Editing a minibinder against a peptidylprolyl isomerase

The target is a peptidylprolyl isomerase: MKILAPLLAAAVSFSHLASATGLEIDYLTPAIECSRKTKKGDNIEVHYRGTLQETGKEFDSSYSRGNPLPFQLGAGRVIKGWDEGLVDMCIGEKRRLTIPPDMGYGERAVGPIPGNSVLVFETELMGIKGVKKDEL

The starting binder is: YILFYYLLRKMQLLVERFLREGDDAEDTIRKLRRIKEKLERMIEEEEMEEKYRRYAEELFEELVRIVRENAQ

This is the structural model for those sequences.
């Protein structure tokens, strides 16, 4: 650590600082090497399961409906924690996103979701539009 | 239904802005109605349970009431 180049030390500090600013990303699959990773602007399909951190209670799941959710990443069509947490993702990768309220649904209740909820999403990237799985 | 919850949140933010910045009341109600129409289409297309219709309807009526009570 003391012999790290300033850029390497800064990169480690940025990763640690990003963890300290609220959005937590846990990588649930082994490291996957792929040539096609998600980026903002992609149309992607994601399976997910959402729970409230405080209670562990599930409030939503695409698995129970049988179809992954299609949406444009980074287009503000989903909560901020998703638009930021699902970039650089390989097809078949799973991530757990722990999302603070200010990157989620905020301080007011939304349907069954209490105000100021920390959200835990297990996500699985099922596809990127125009990209075949076997061409990773 | 993450997109459904996100649209409910957007209706709340629209009225928070109206109250904070003094946006036009009729314009705010028009925008709320457009979001409610999206929610209704989503409920129909996804064959969502009746409780989701109640979430959307109750929130819409409350937010319109707030806008009208604070309009002059």
């Amino acid at each position: 650590m003391k012999i790290l180049a300033p850029l390497l030390a800064a990169a480690v500090s940025f990763s640690h600082l990003a963890s300290a600013t609220g959005l937590e990303i846990d990588y649930l699959t082994p490291a996957i090497e792929c040539s096609r990773k998600t980026k903002k602007g992609d149309n992607i399909e994601v399976h997910y399961r959402g729970t409230l951190q405080e209670t562990g209670k599930e409030f939503d799941s695409s698995y129970s409906r049988g179809n992954p959710l299609p949406f444009q990443l980074g287009a503000g069509r989903v909560i901020k924690g998703w638009d930021e947490g699902l970039v650089d993702m390989c097809i078949g990768e799973k991530r757990r996103l722990t999302i603070p309220p200010d990157m989620g649904y905020g301080e007011r209740a939304v349907g069954p979701i209490p105000g100021n909820s920390v959200l835990v999403f297990e996500t699985e990237l099922m596809g990127i539009k125009g990209v075949k799985k076997d061409e990773l | 239904y993450i997109l459904f919850y996100y649209l409910l949140r957007k209706m709340q933010l629209l009225v928070e802005r109206f109250l904070r910045e003094g946006d036009d009341a009729e314009d705010t109600i028009r925008k709320l109605r457009r979001i409610k129409e999206k929610l209704e289409r989503m409920i129909e297309e996804e064959e969502m349970e009746e409780k989701y219709r109640r979430y959307a309807e109750e929130l819409f009526e409350e937010l319109v009431r707030i806008v009208r009570e604070n309009a002059q």

All structures and binding outcomes here are computed predictions, and no experiment backs them.

Round 1. The binder takes Tyr1Leu and Tyr6Phe. Its terminal Tyr1 rests against target Arg65, while Tyr6, in helix 1, lies along the target's Gly76 to Ile79 loop and hydrogen-bonds to the Gly76 backbone. All told, the variant is predicted to bind about as well as the starting design, which remains the reference. Leu1 keeps the backbone hydrogen bonds to target Tyr48 and Asp60 but leans on Asp60 instead of Arg65. Phe6 covers the same loop without bonding to it, suggesting that the tyrosine hydroxyl adds little.

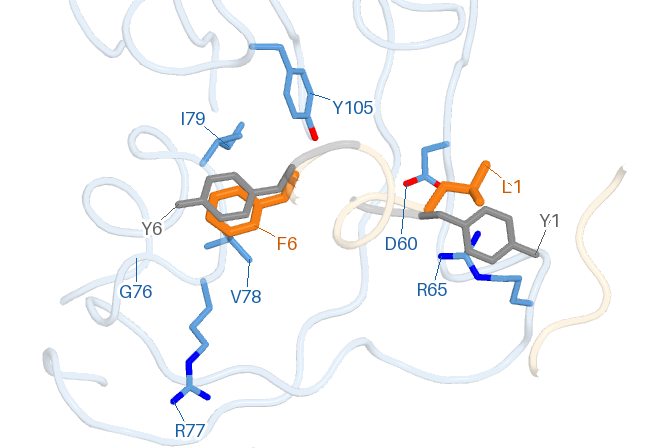
Tyr6Phe and Tyr1Leu, with old side chains gray, new ones orange, and target residues including Asp60, Arg65 and Gly76 blue. Dashes in these pictures mark polar contacts in a single prediction; a bond that most other predictions lack is treated as absent in the text.

Round 2. The edits are Gln12His and Tyr55Ile. Gln12, in helix 1, touches target Arg108 and hydrogen-bonds to the Ala109 backbone, while Tyr55, in helix 3, covers target Gly111 and Pro112. Introduced into the reference, the pair produces a predicted loss in binding and is dropped. The variant cannot be placed reliably on the target. Disturbing both holds on this loop may be responsible, though their effects cannot be separated.

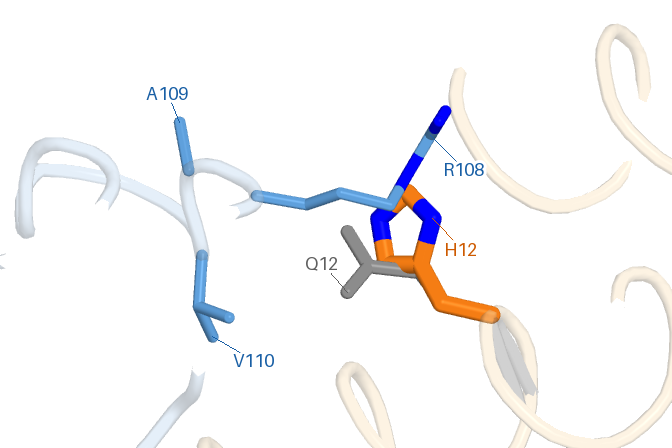
Gln12His beside target Arg108, Ala109 and Val110, with the variant laid onto the earlier design's pose.

Round 3. Leu3Phe changes a helix 1 residue that rests on Leu69, in a target strand. If it is introduced, the computed verdict for binding is essentially no change, so the reference stands. Phe3 still meets Leu69, while binder Tyr6 loses touch with target Ile79. The ring seems to offer no net advantage over leucine.

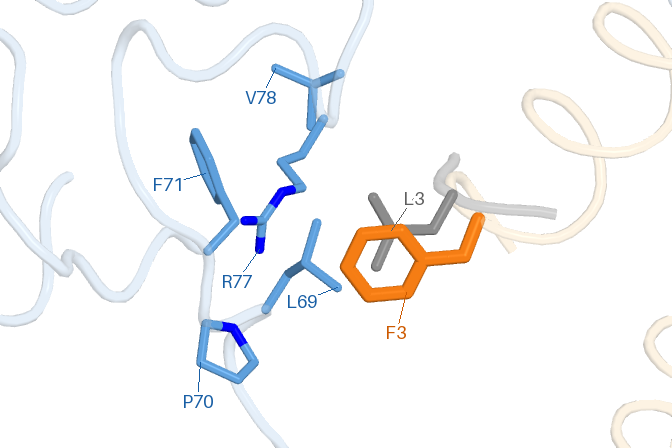
Leu3Phe near target Leu69, Pro70 and Phe71.

Round 4. Leu3His puts a polar ring in place of the same leucine against target Leu69. All told, the variant is modelled to bind much like the reference, and leucine stays. His3 also reaches Leu69, so this contact apparently tolerates quite different side chains of moderate or large size.

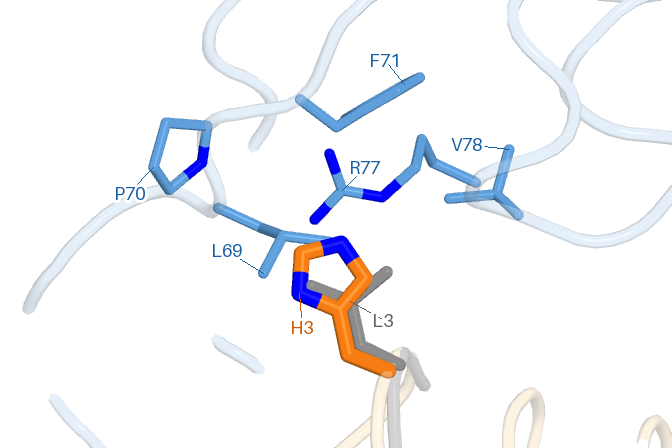
Leu3His near target Leu69, Phe71 and Arg77.

Round 5. Tyr1His and Tyr6Asn replace the tyrosines lying against target Arg65 and the Gly76 loop, respectively. Introduced together, they produce a predicted gain in binding, and the variant becomes the reference. His1 preserves the old contacts. Asn6 covers less of the loop but hydrogen-bonds to the backbone of both Gly76 and Arg77. Binder Leu3 now reaches target Arg77, and binder Lys10 bonds to the Gly76 backbone. A short amide plausibly lets the helix settle closer to the loop, although His1 may share the credit.

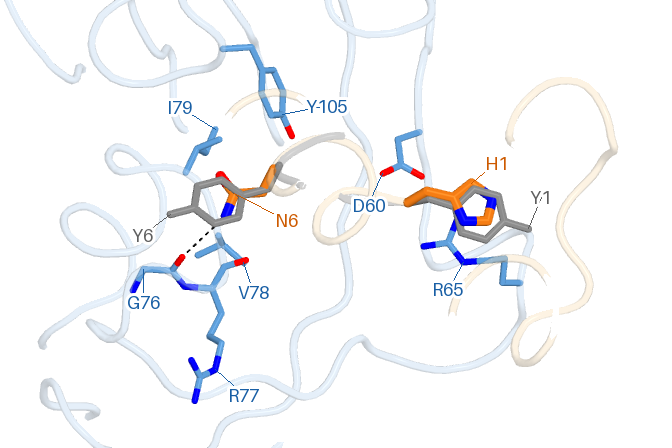
Tyr6Asn and Tyr1His with target Arg65, Gly76, Arg77 and Val78.

Round 6. Tyr5Ala comes with Gln12Tyr. Tyr5, in helix 1, nestles among target Asp60, Tyr105, Val110, Pro112 and Ile113, and Gln12 holds target Arg108 and Ala109. If both edits are made, the expected verdict for binding is severe impairment, so neither is kept. No dependable bound arrangement emerges. Alanine probably leaves a largely hydrophobic pocket empty, and tyrosine may be unable to reproduce glutamine's hydrogen bond.

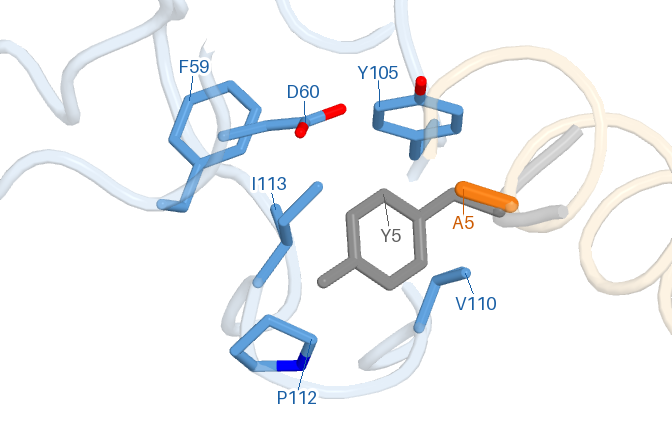
Tyr5Ala among target Phe59, Tyr105, Val110 and Ile113.

Round 7. Leu59Glu alters a helix 3 residue that has no lasting contact with the target. All told, the variant is predicted to bind more strongly, and it becomes the reference. Glu59 forms a salt bridge with target Arg108. The gain likely comes from giving that positive charge a partner, which draws an idle position into the interface.

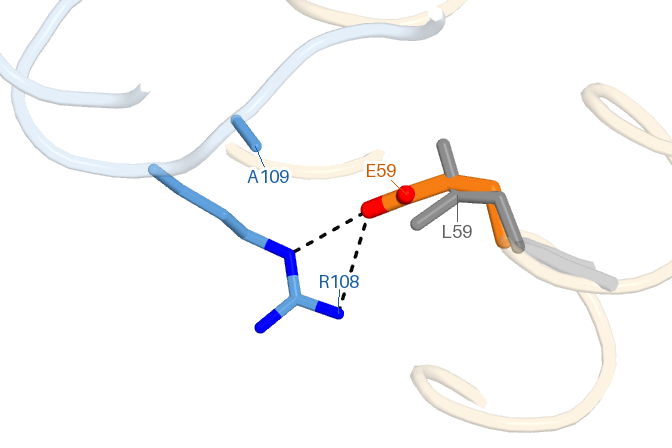
Leu59Glu beside target Arg108 and Ala109.

Round 8. The edits are Leu3Ser and Asn6Phe. Leu3 touches target Leu69 and Arg77, and Asn6 bonds to the target backbone at Gly76 and Arg77. Introduced into the reference, they produce a computed loss in binding and are set aside. Ser3 only grazes Leu69, Phe6 lies on the loop without hydrogen bonds, and binder Lys10 releases Gly76. The ring's added contact with target Ile79 apparently cannot repay these losses.

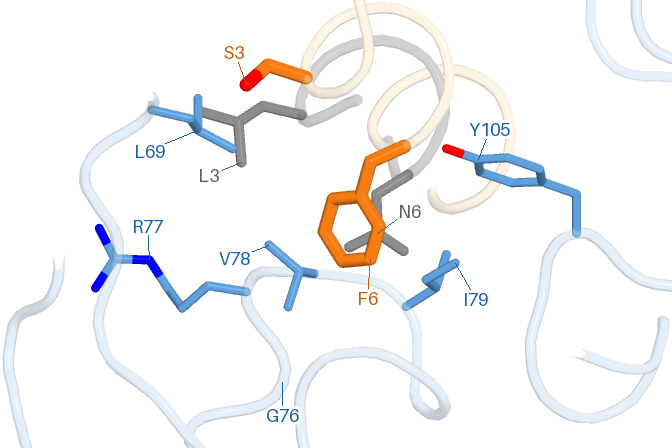
Asn6Phe and Leu3Ser with target Leu69, Gly76, Arg77 and Ile79.

Round 9. Leu3Gly and Asn6His again replace the binder's contacts with target Leu69 and the Gly76 loop. With these introduced, the predicted verdict is much weaker binding, and the reference is unchanged. Gly3 makes no stable contact. His6 bonds to the backbone of Gly76 but not Arg77, and binder Lys10 loses its own bond to Gly76. Glycine may also loosen the helix, while histidine seems only a partial substitute for the amide.

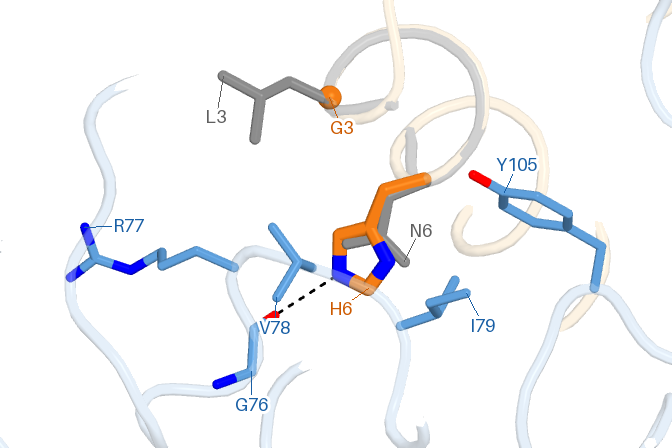
Asn6His and Leu3Gly near target Gly76, Arg77 and Val78, with the old binder laid onto the new pose.

Round 10. Asn6Glu and Gln12Tyr replace amides that bond to the target backbone, the former at Gly76 and Arg77, the latter at Ala109. All told, the variant is expected to bind far more weakly and is discarded. Its placement is too uncertain to assign contacts. A charged glutamate side chain cannot donate a hydrogen bond to a backbone carbonyl, which may matter, but Gln12Tyr also appears in round 6 and could contribute to both losses.

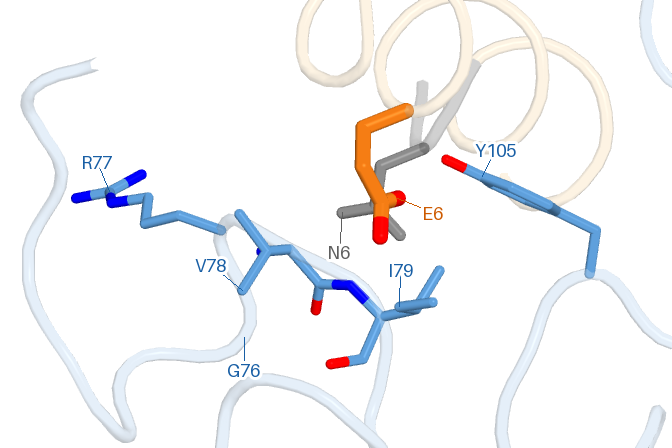
Asn6Glu beside target Gly76, Arg77 and Val78.

Round 11. Ile2Met is paired with Met48Leu. Ile2, at the start of helix 1, sits against target Tyr48, Trp82 and Phe121, with its backbone bonded to Asp60. Met48, in a binder loop, has no regular target partner. Introduced into the reference, the edits produce a modelled gain in binding, and both carry forward. Met2 touches target Leu69, Val78, Ile79, Trp82 and Phe121, and its backbone bonds to Tyr48 as well as Asp60. Leu48 merely brushes target Arg65. Removing isoleucine's branch near the backbone may seat the helix tip better, though neither edit is tested alone.

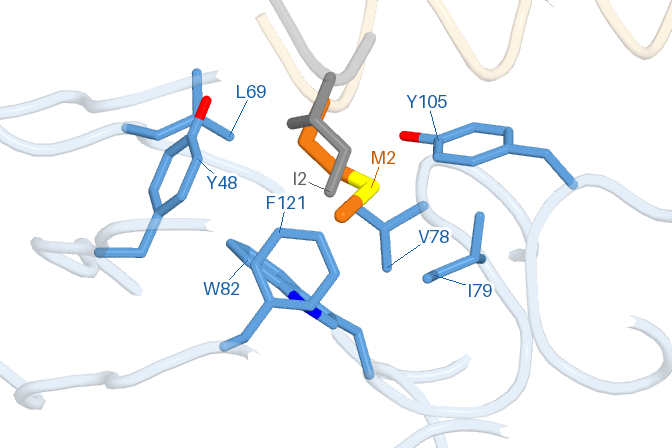
Ile2Met among target Tyr48, Val78, Trp82 and Phe121.

Round 12. Tyr5Val shrinks the binder residue surrounded by target Asp60, Tyr105, Val110, Pro112 and Ile113. If it is introduced, the computed verdict for binding is a large impairment, so tyrosine stays. Val5 reaches only Tyr105 and Val110. Binder Asn6 trades its bond to target Gly76 for one to Tyr105, and binder Met2 and Leu3 lose target Ile79 and Arg77, respectively. This single edit suggests that the ring both fills its pocket and positions the surrounding helix.

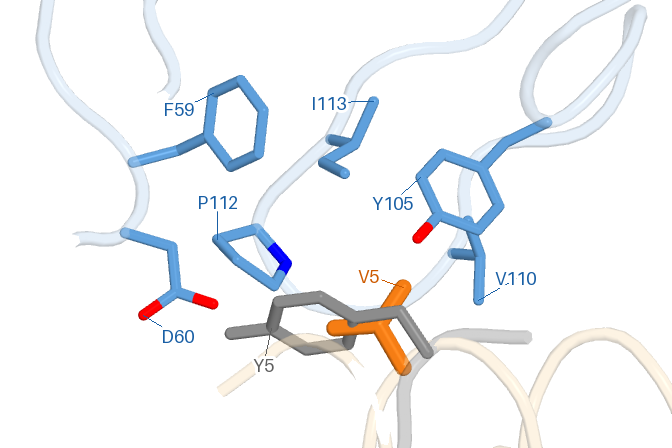
Tyr5Val among target Tyr105, Val110, Pro112 and Ile113.

Round 13. The edits are Met11Leu and Tyr55Trp. Met11, in helix 1, makes no consistent target contact, while Tyr55 lies over target Gly111 and Pro112. All told, the variant is predicted to bind much more weakly and is not adopted. Leu11 likewise stays out of the interface, Trp55 keeps the same partners, and binder Leu3 slips off target Arg77. These modest contact changes do not explain so large a loss.

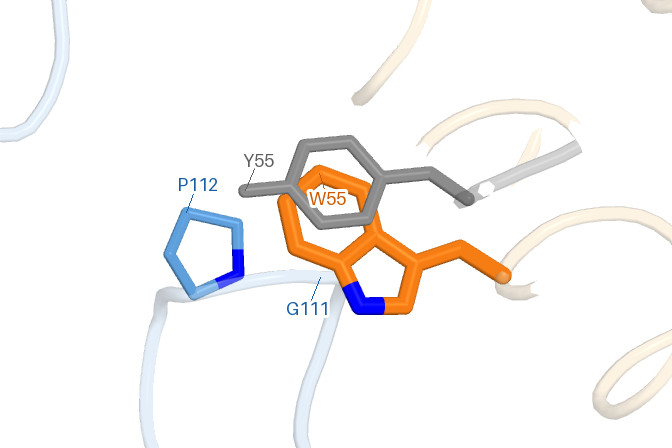
Tyr55Trp against target Gly111 and Pro112.

Round 14. Tyr5Leu comes with Arg9Gln. Tyr5 occupies the pocket between target Asp60, Tyr105 and Pro112, and Arg9, a helical turn away, leans on Tyr105. Introduced into the reference, the pair produces a steep predicted loss in binding and is dropped. Leu5 touches target Phe59, Tyr105, Val110 and Ile113 but misses Asp60 and Pro112, while Gln9 still meets Tyr105. Binder Asn6 again switches its bond from Gly76 to Tyr105. The resemblance to round 12 suggests that hydrophobicity cannot replace tyrosine's shape, though losing arginine may add to the cost.

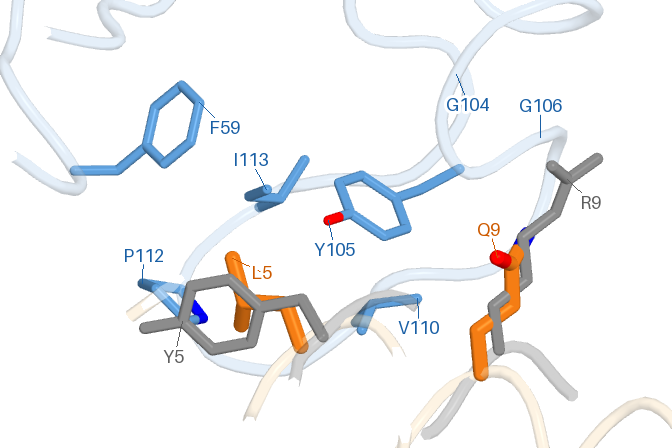
Tyr5Leu and Arg9Gln with target Phe59, Tyr105 and Val110.

Round 15. Tyr5Leu is now combined with Arg9Ile, replacing the same two neighbours of target Tyr105. If these are introduced, the modelled verdict for binding is severe impairment, and the reference holds. No trustworthy complex is obtained. The missing ring is a likely cause, and the separate effect of Ile9 is unknown.

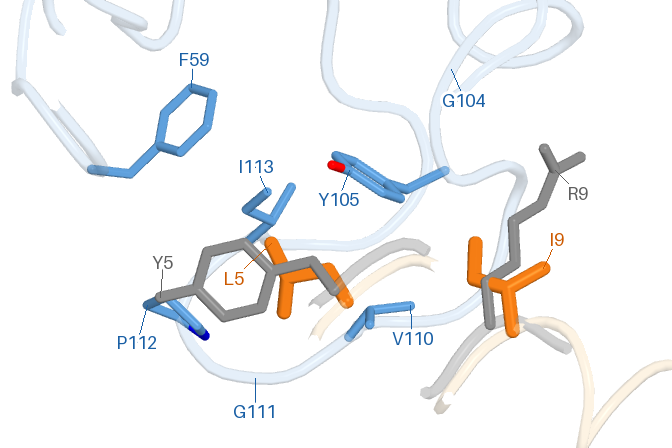
Tyr5Leu and Arg9Ile with target Gly104, Tyr105 and Pro112.

Round 16. Tyr5Ile and Lys10Glu change the ring beside target Tyr105 and the helix 1 lysine bonded to the backbone of target Gly76. All told, the variant is computed to bind far more weakly, so neither edit survives. Ile5 keeps the pocket contacts except Asp60, and Glu10 finds no partner. Binder Met2 shifts from target Val78 and Ile79 toward Tyr48, and binder Leu3 leaves target Arg77. A shorter anchor and a lost hydrogen-bond donor may together unsettle the helix.

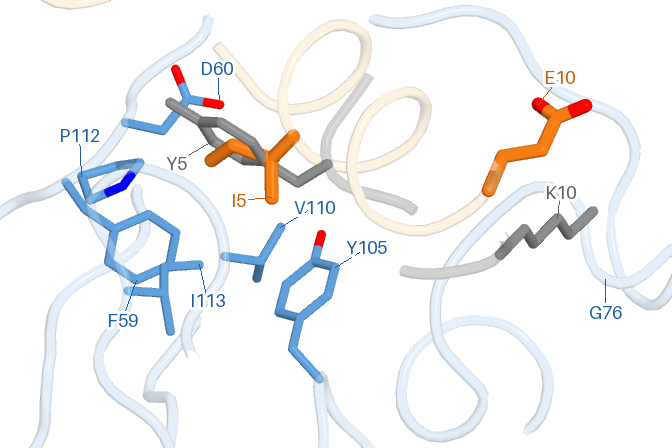
Tyr5Ile and Lys10Glu with target Asp60, Gly76 and Tyr105.

Round 17. Met2Ala trims the binder side chain that touches target Leu69, Val78, Ile79, Trp82 and Phe121. Introduced into the reference, it produces a predicted gain in binding and is kept. Ala2 rests only on Trp82 but retains the backbone hydrogen bonds to target Tyr48 and Asp60. The contacts alone do not explain the gain. A small, helix-favoring residue may let the backbone sit with less strain, which would also fit methionine's earlier replacement of branched isoleucine.

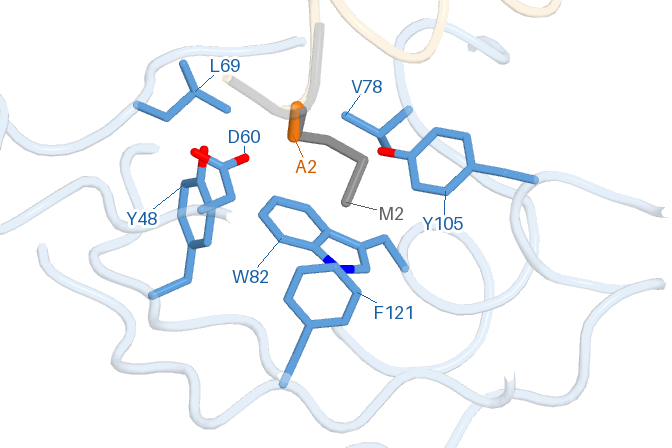
Met2Ala among target Tyr48, Asp60 and Trp82.

Round 18. His1Glu changes the binder's first residue, which lies against target Arg65 and Leu69 and bonds through its backbone to Asp60. If it is introduced, the expected verdict for binding is impairment, so histidine stays. Glu1 keeps Asp60 and Arg65 but loses Leu69, and no salt bridge with the arginine appears. Its negative charge may be unwelcome so near Asp60.

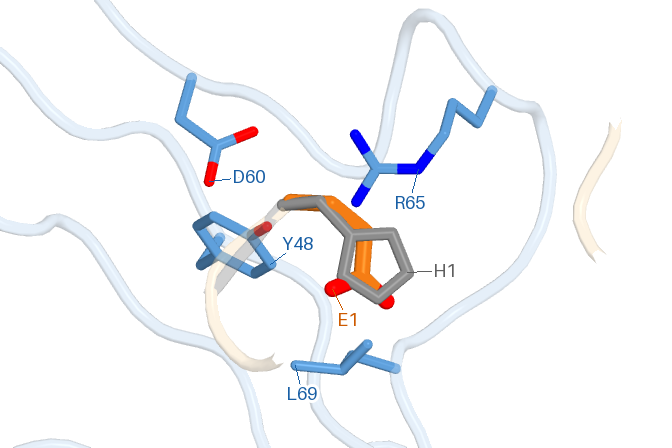
His1Glu near target Asp60, Arg65 and Leu69.

Round 19. The edits are Leu3Tyr and Tyr55Met. Leu3 spans target Leu69 and Arg77, and Tyr55 covers target Gly111 and Pro112. All told, the variant is predicted to bind far more weakly, leaving the reference in place. Tyr3 loses Leu69, and Met55 loses Pro112. Aromatic rings stack well on proline, so the latter loss may matter, but either edit could be responsible.

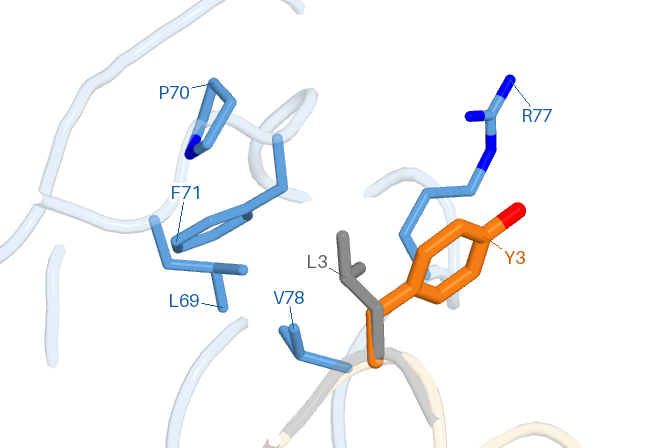
Leu3Tyr near target Leu69, Phe71 and Arg77.

The best design is the reference from round 17, which carries Tyr1His, Ile2Ala, Tyr6Asn, Met48Leu and Leu59Glu relative to the start. Its interface is modelled with confidence, and its predicted binding is far better than the starting binder's.

Its sequence is: HALFYNLLRKMQLLVERFLREGDDAEDTIRKLRRIKEKLERMIEEEELEEKYRRYAEEEFEELVRIVRENAQ

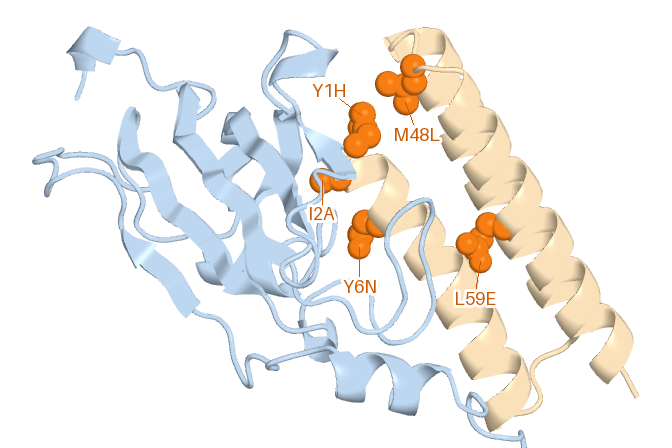
The whole final complex, with the target pale blue, the binder pale orange and side chains that differ from the start as orange spheres.

Against this target, the predictions favor a binder anchored by helix 1, with Tyr5 filling the pocket formed by target Asp60, Tyr105, Val110, Pro112 and Ile113. Binder position 2 does best with a small alanine, its backbone bonded to target Tyr48 and Asp60, and position 3 suits a side chain large enough to reach target Leu69. Hydrogen-bond donors hold the backbone of the target's loops: binder Asn6 and Lys10 around Gly76, Arg9 at Gly104, and Gln12 at Ala109. Helix 3 adds Tyr55 over target Pro112 and an acidic Glu59 opposite target Arg108.

The predictions argue against smaller aliphatic residues at binder position 5 and glutamate at position 1. They also discourage serine or glycine at position 3 and replacing Asn6, Arg9, Lys10, Gln12 or Tyr55, although that evidence comes from paired edits and is less certain for any one position.